# Side-chain replacements in a minibinder against a bacterial heme synthase

The target was a bacterial hydrogen peroxide-dependent heme synthase.

Target sequence: MASRLFSFLAGSWGSWRIAQMTCLVGEPLPPAGRLAMVTGTPDSSPDPVAWVLRGIRSNERYVNRQERGQLTGAQQGLGRPASTCAALIPIRKTAAWWMLTQDERRAIFEEQSHHIQVGLKHLPPVARQLHHCRDLSEQEPFDFLTWFEYAPEYESAFDEMLAEMRASEEWAYVDREIDIRVVRDSYVDREIDIRVVRDS

Starting minibinder sequence: MSLKIPPFKIEVTLRRPVSDKTLNRIVKKVKKVAKGYSEDYFVTTIFRNGNKVIVEIYPFDAEYKEDVEELANELREAFRNDPKLFQ

Structure prediction before any mutation:
């Protein structure tokens, strides 16, 4: 079974050039010029990195079976050639969020905030992959890492989607959020991120 | 550490703690002005601290410092000329 562990390394190498990092809520991350998205944990020591974030690729937690079918049917995979823009959005939820029951989280997530409905408006043009950090350890700095890929002409629509989610009742439970916008470097877009570590 | 050159720093000081609306307005303005410059020259970071928004622009190389300084000056002017920013 292919590893569901993904590592996001920010530093001086990687296929993605970091264009802008905005700290929406909470503490910022150190600046960096490049981002690498790799499966697993790197087995070598590349040039010094500014930060590393890790997560387990996962399905949405608070969806019913019908909603999961809609997301899966509408969502296309990563790596589309026209999608030269991407965003990494790390999010941490408050302690109050985690003290809620699953039914209470579902109500805020979809019935009050329409998280899935808003997301579905932008599929398939925006490819999406969700990663859960708490599955690794309780000491991870974020709870979720969401990776989005899109073509440049969809950036305004993507920005509107995020603005709509950020205005929802769910976002009252976000205590750290960083918006990291990256562009695939045209002259190095064939360069492969070379550090892949296969640990379980 | 991947960015060795000190950034050009812009502080926007507001009358009140920075709201989400105001932060979003600044983010949009930075994107708009930055489109006039090559994406290969710099990376921008934006964050808030109390009543201030901090924009830092990190040149990737010393040869881009003049272009990035021009970008920073253009942003300073754009912020000064936006009356809705300070409401």
């Amino acid at each position: 079974m292919a590893s569901r562990l993904f590592s996001f390394l920010a530093g001086s190498w990687g296929s993605w050039r970091i264009a802008q990092m905005t700290c929406l809520v909470g503490e910022p991350l150190p600046p960096a010029g490049r981002l690498a998205m790799v499966t697993g944990t790197p087995d070598s020591s590349p040039d010094p990195v500014a930060w590393v974030l890790r997560g387990i690729r996962s399905n949405e937690r608070y969806v019913n079976r019908q909603e999961r079918g809609q997301l899966t049917g509408a969502q296309q995979g990563l790596g589309r050639p026209a999608s030269t823009c991407a965003a990494l959005i790390p999010i941490r939820k408050t302690a109050a969020w985690w003290m809620l029951t699953q039914d209470e989280r579902r109500a805020i997530f979809e019935e009050q905030s329409h998280h899935i409905q808003v997301g579905l408006k932008h599929l398939p043009p925006v490819a999406r992959q969700l990663h859960h950090c708490r599955d690794l350890s309780e000491q991870e700095p974020f709870d979720f890492l969401t990776w989005f890929e899109y073509a440049p002409e969809y950036e305004s629509a993507f920005d509107e989607m995020l603005a709509e989610m950020r205005a929802s009742e769910e976002w009252a439970y976000v205590d750290r959020e960083i918006d990291i916008r990256v562009v695939r470097d045209s002259y190095v877009d064939r360069e492969i991120d070379i550090r892949v570590v296969r640990d379980s | 550490m991947s960015l060795k050159i000190p950034p050009f720093k812009i502080e926007v000081t507001l009358r009140r703690p920075v709201s989400d609306k105001t932060l979003n307005r600044i983010v949009k303005k930075v994107k708009k002005v930055a489109k006039g410059y090559s994406e290969d020259y710099f990376v921008t970071t934006i964050f808030r601290n109390g009543n201030k928004v901090i924009v830092e622009i990190y040149p990737f190389d010393a040869e881009y410092k003049e272009d990035v300084e021009e970008l920073a000056n253009e942003l300073r002017e754009a912020f000064r000329n936006d009356p809705k920013l300070f409401q």

All structures and binding effects described here were predicted by computation, and none was measured.

## M1L and K31Y

In the starting binder, the first parent, M1 had no steady target contact, while K31 in helix 1 formed salt bridges with target E155 and D159, close to the like-charged target R181. In the prediction, M1L and K31Y appeared to leave binding unchanged, so the parent stayed.

L1 remained free, and Y31 packed against and hydrogen-bonded to target E155. These contacts, with less charge repulsion, may have offset the lost bridges.

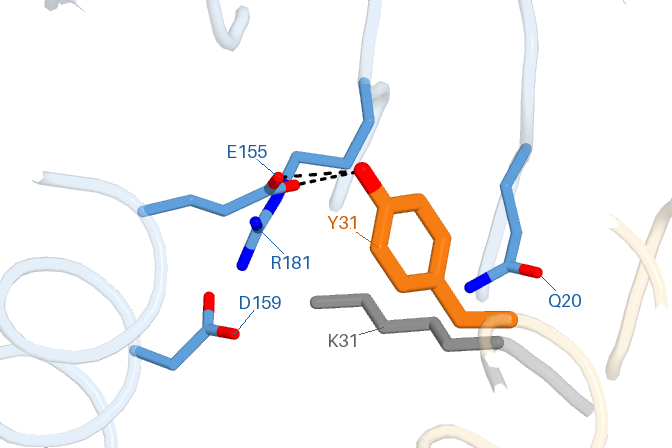
K31Y near target Q20, E155, D159 and R181, with the old side chain gray, the new one orange and target residues blue. Dashes in these pictures mark polar contacts in a single prediction; the discussion ignores those that don't recur across predictions.

## V30L, E39L, F47I and F60Q

V30 and F47 only grazed target Q20 and C23, respectively. In the binder's loops, E39 held target R17 by a salt bridge and a backbone hydrogen bond, and F60 lay against target R17 and G33. With these replacements, predicted binding weakened, and the candidate was dropped.

L30 still grazed target Q20, L39 met target A19 and V183, and I47 reached target P28. Neither L39 nor Q60 engaged target R17, a loss that may have outweighed the new packing.

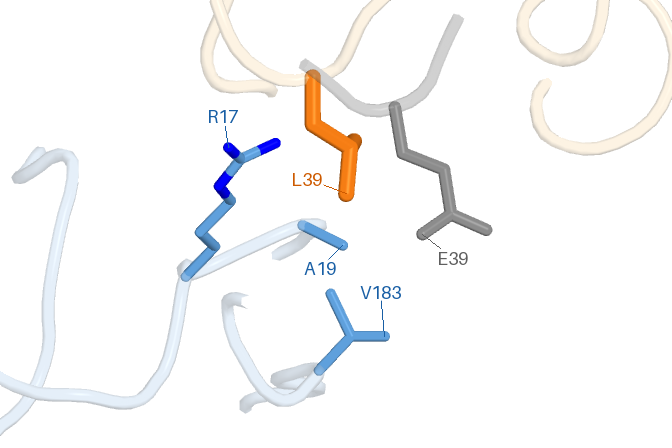
E39L beside target R17, A19 and V183.

## K31D, E39M, T44E and Y58L

K31 bridged to target E155 and D159, and E39 to target R17. T44 in strand 2 paired its backbone with target A19 and M21, and Y58 in strand 3 rested on target P31. The model suggested that these replacements severely hindered recognition, and they were discarded.

No reliable pose emerged. Aspartate at position 31 would plausibly repel the target's acidic pair, but its share of the loss was not isolated.

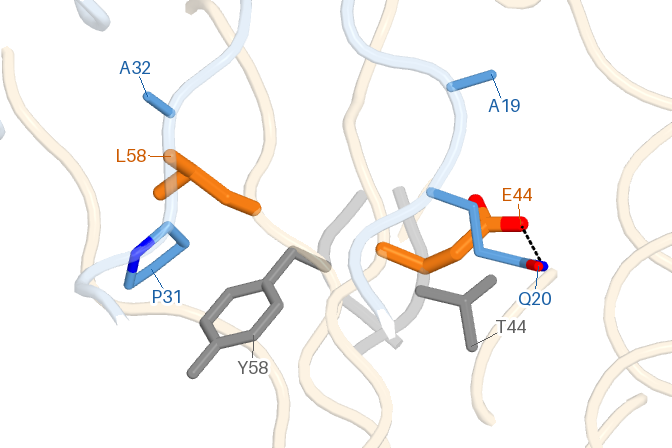
T44E and Y58L with target A19, Q20, P31 and A32.

## K31M, D40T, R48T and F60Y

K31 paired with the target's acidic residues, D40 and F60 engaged target R17, and R48 in strand 2 hydrogen-bonded to the backbone of target L24. This variant was predicted to lose much of its affinity, so the parent remained.

The binder could not be placed with confidence. Removing several charged contacts at once may have cost too much.

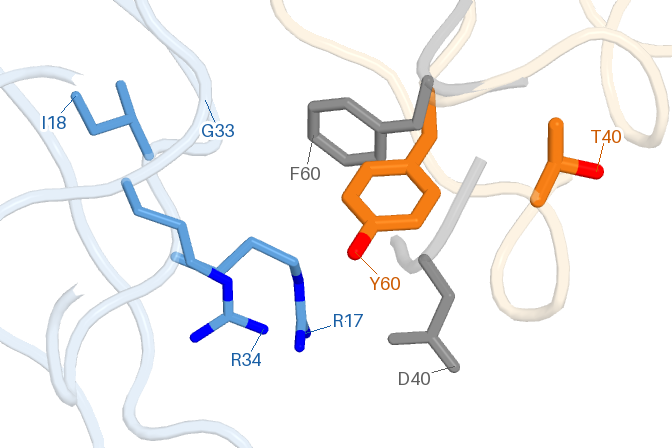
F60Y and D40T, laid onto the parent's pose, near target R17, I18, G33 and R34.

## L3Q and F60Q

L3, in the N-terminal loop, covered target P31 and A32, while F60 touched target R17 and G33. Under these replacements, the modelled interface became weaker, and neither was kept.

Q3 found no lasting partner, and Q60 only brushed target G33. The pose shifted, separating V43 from target A19 and T45 from target P31. Polar glutamine probably made a poor cover for the nonpolar patch that L3 had occupied.

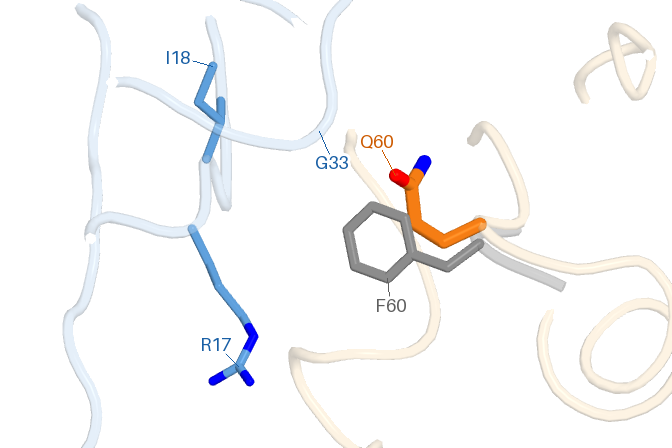
F60Q near target R17, I18 and G33.

## T45V and I46P

In strand 2, T45 touched target P31, while I46 packed against target Q20 and T22 and paired its backbone with target M21 and C23. The binder bearing T45V and I46P fell far below the parent in predicted binding and was set aside.

No dependable pose was found. Proline lacks the amide hydrogen needed for strand pairing, making I46P the likelier cause, although it was not tested alone.

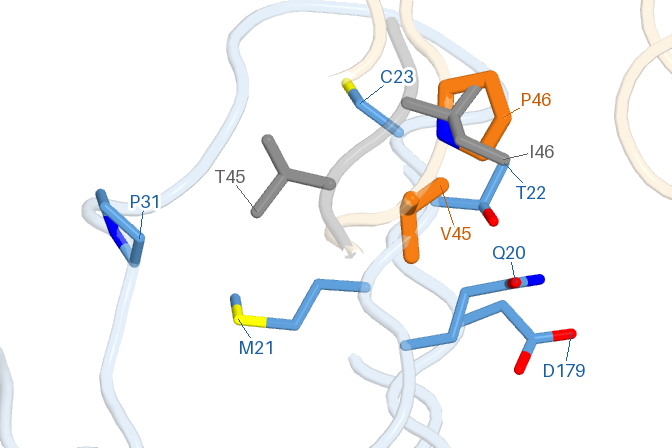
T45V and I46P, laid onto the parent's pose, with target Q20, M21, T22, C23 and P31.

## L3I, V27L, K31R and Y58E

L3 and Y58 both contacted target P31, while in helix 1, V27 touched target T22 and K31 bridged to the target's acidic pair. These replacements appeared to impair computed binding severely and were rejected.

The pose was too uncertain to interpret. One possible cause was the charged glutamate placed where an aromatic ring had covered target P31.

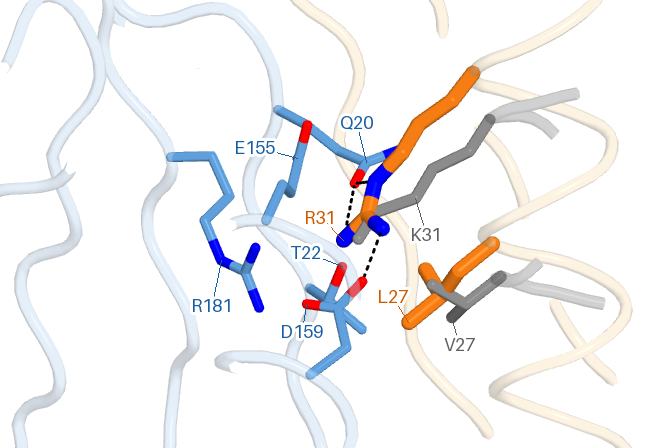
K31R and V27L near target Q20, T22, E155, D159 and R181.

## L3F, K31R, E39P and D40E

L3 lay on target P31 and A32, K31 bridged to target E155 and D159, and E39 and D40 both bridged to target R17. With these replacements, predicted binding improved, and the candidate became the parent.

F3 covered the same patch, and R31 kept the bridge to target D159. P39 packed against target R17 and retained the backbone hydrogen bond, while E40 scarcely reached that arginine. A broader nonpolar surface and a stiffer loop may have more than repaid the lost salt bridges.

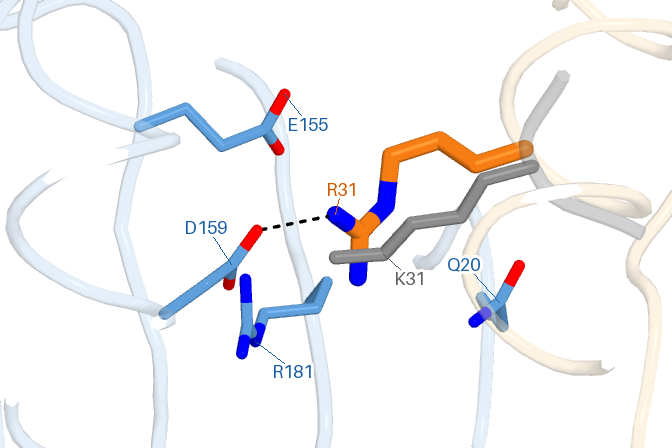
K31R among target Q20, E155, D159 and R181.

## T45L and F47K

T45 and F47 rested on target P31 and P28, respectively. The model suggested that T45L and F47K left recognition about the same, and the parent was retained.

L45 still packed against target P31, whereas K47 only skimmed target C23 and P28. The aromatic contact at position 47 therefore seemed dispensable.

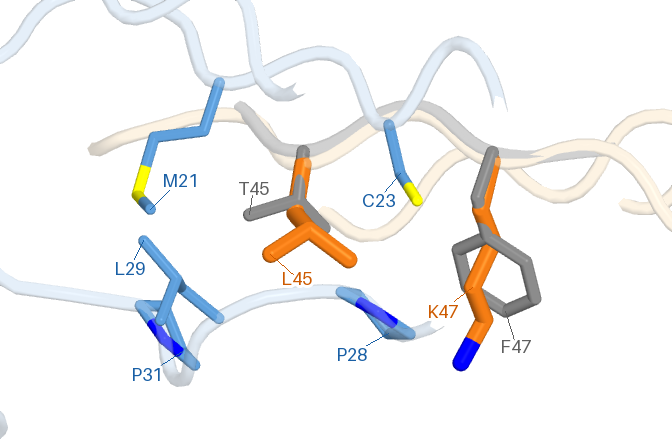
T45L and F47K with target M21, C23, P28, L29 and P31.

## N24L and V27A

In helix 1, N24 had no steady partner and V27 touched target T22. The N24L and V27A variant was predicted to gain affinity and became the new parent.

Binder L24 now packed against target L24 and R166. A27 kept the contact with target T22, which binder L23 also reached, and both A27 and R31 gained backbone hydrogen bonds to target Q20, although F47 left target P28. Added nonpolar surface beside a smaller side chain probably let the helix settle closer.

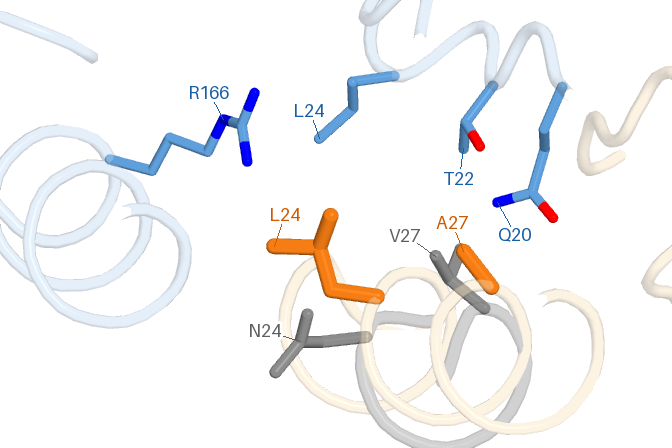
V27A and N24L facing target Q20, T22, L24 and R166.

## F3N, V30P, K35T and F47I

F3 covered target P31 and A32, K35 in helix 1 bridged to target E155, and V30 and F47 made only glancing contacts. Under these replacements, the predicted interface became far weaker, so the parent stayed.

The binder adopted a different pose, with N3 at target S44 and S45, I47 on target V197, T35 grazing target R190 and P30 free. Proline may have distorted the helix, compounding the loss of nonpolar packing and a salt bridge.

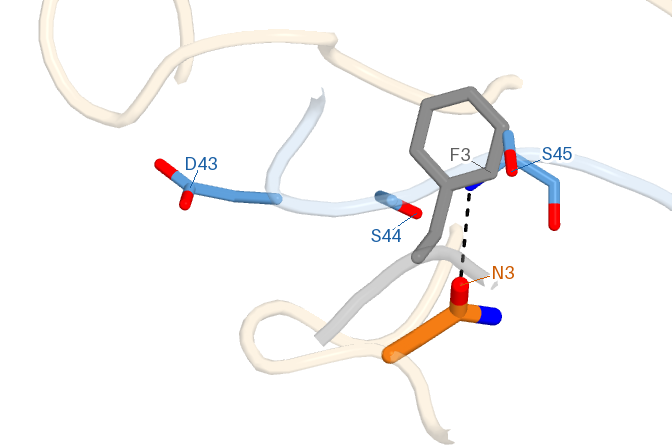
F3N near target D43, S44 and S45, with the parent laid onto the new pose.

## R31K, E40D, I46Q and Y58K

In this parent, R31 engaged target Q20, E155, D159 and R181, and E40 bridged to target R17. I46 lay along target Q20 to C23, and Y58 covered target P31. The binder bearing these replacements greatly underperformed the parent in predicted binding and was dropped.

No trustworthy pose resulted. Because K31 and D40 had been accommodated in the starting design, lost nonpolar packing at position 46 or 58 was the likelier explanation.

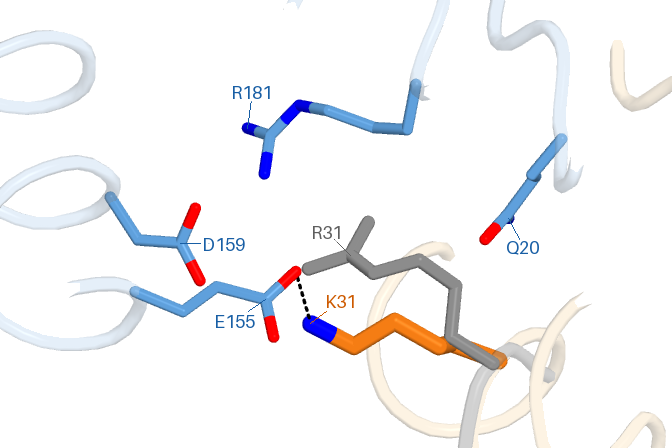
R31K near target Q20, E155, D159 and R181.

## V30T and Y58W

V30 lightly touched target Q20, and Y58 sat against target P31. V30T and Y58W appeared to improve modelled binding, and both were carried forward.

T30 remained marginal, W58 packed against target P31, and T44 gained a hydrogen bond to target Q20. The larger ring may have covered the proline more fully, though neither replacement was tested alone.

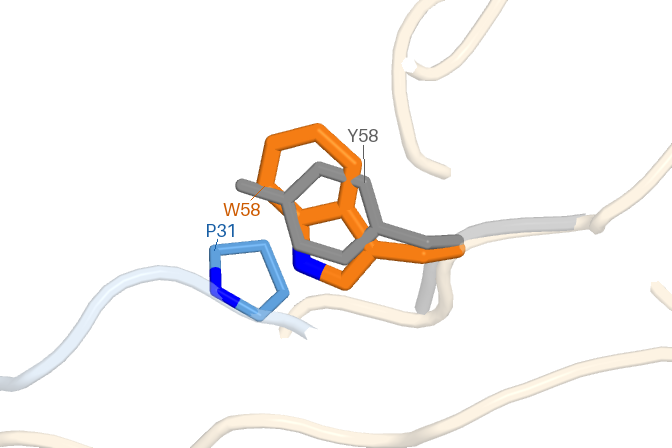
Y58W beside target P31.

## E40D and I46H

E40 now only brushed target R17, while I46 packed against target Q20 and T22 and paired with target M21 and C23. With E40D and I46H, predicted binding held steady, and the parent was kept.

D40 formed a salt bridge with target R17, and H46 preserved the isoleucine's contacts. However, A27 left target T22 and T44 lost its bond to target Q20, so gains and losses may have cancelled.

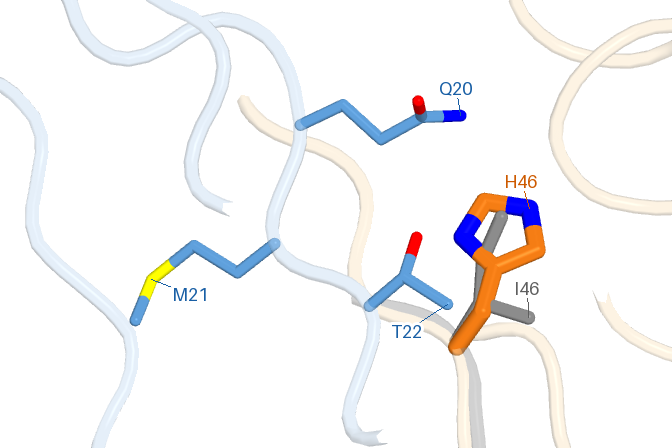
I46H alongside target Q20, M21 and T22.

## M1S and F60T

M1 had come to rest on target G11 and A32, and F60 touched target G33. The model suggested that M1S and F60T made little difference to recognition, and they were not adopted.

S1 merely skimmed target P31 and P48 to A50, T60 had no stable contact, and E40 gained packing against target R17. Both replaced side chains seemed peripheral in this parent.

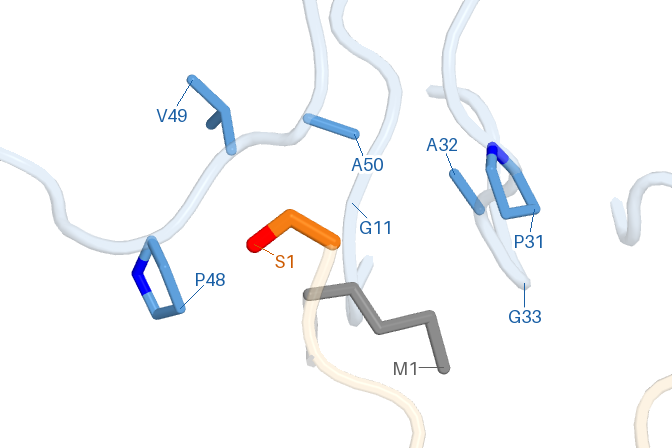
M1S near target G11, P31, A32, P48, V49 and A50.

## F42M, V43T, T44S and R48L

Along strand 2, F42 grazed target I18 and V43 packed against it. T44 hydrogen-bonded to target A19, Q20 and M21, and R48 to the backbone of target L24. This variant was expected to keep about the same affinity, so the parent stood.

M42 stayed marginal, T43 hydrogen-bonded to the backbone of target I18, and L48 lost contact. S44 gave up the bond to target Q20 but kept the backbone pairing, which probably mattered more than these side chains.

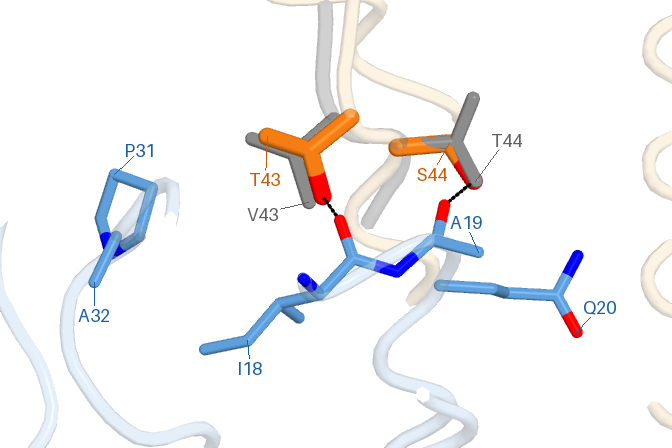
T44S and V43T with target I18, A19, Q20, P31 and A32.

## The final design

The best design carried L3F, N24L, V27A, V30T, K31R, E39P, D40E and Y58W. It was predicted to bind far better than the starting design, with a confidently modelled interface.

Final sequence: MSFKIPPFKIEVTLRRPVSDKTLLRIAKKTRKVAKGYSPEYFVTTIFRNGNKVIVEIWPFDAEYKEDVEELANELREAFRNDPKLFQ

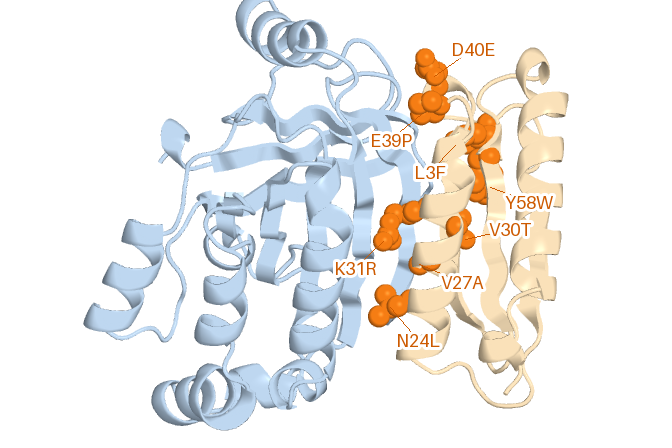
The final complex, with the target pale blue, the binder pale orange and side chains that differ from the start as orange spheres.

## What the target wanted from a binder

The predictions favored a binder strand whose backbone at positions 44 and 46 paired with target A19, M21 and C23. Threonine or serine served at 44, and isoleucine or histidine at 46. Beside this strand, they favored large aromatic residues, F3 and W58, over target P31.

On helix 1, the preferred combination was leucine at 24 against target L24 and R166, small alanine at 27 against target T22, and basic residues at 31 and 35 facing the target's acidic E155 and D159 patch, although tyrosine was tolerated at 31. In the following loop, proline at 39 suited target R17. Positions 1, 47, 48 and 60 each accepted a change in at least one parent.

Since replacements always came in groups, the warnings remained inferences. The predictions disfavored proline within helix 1 or the pairing strand, polar amides at 3, acidic residues at 31 or 44, glutamine at 46 or 60, and nonaromatic residues at 58.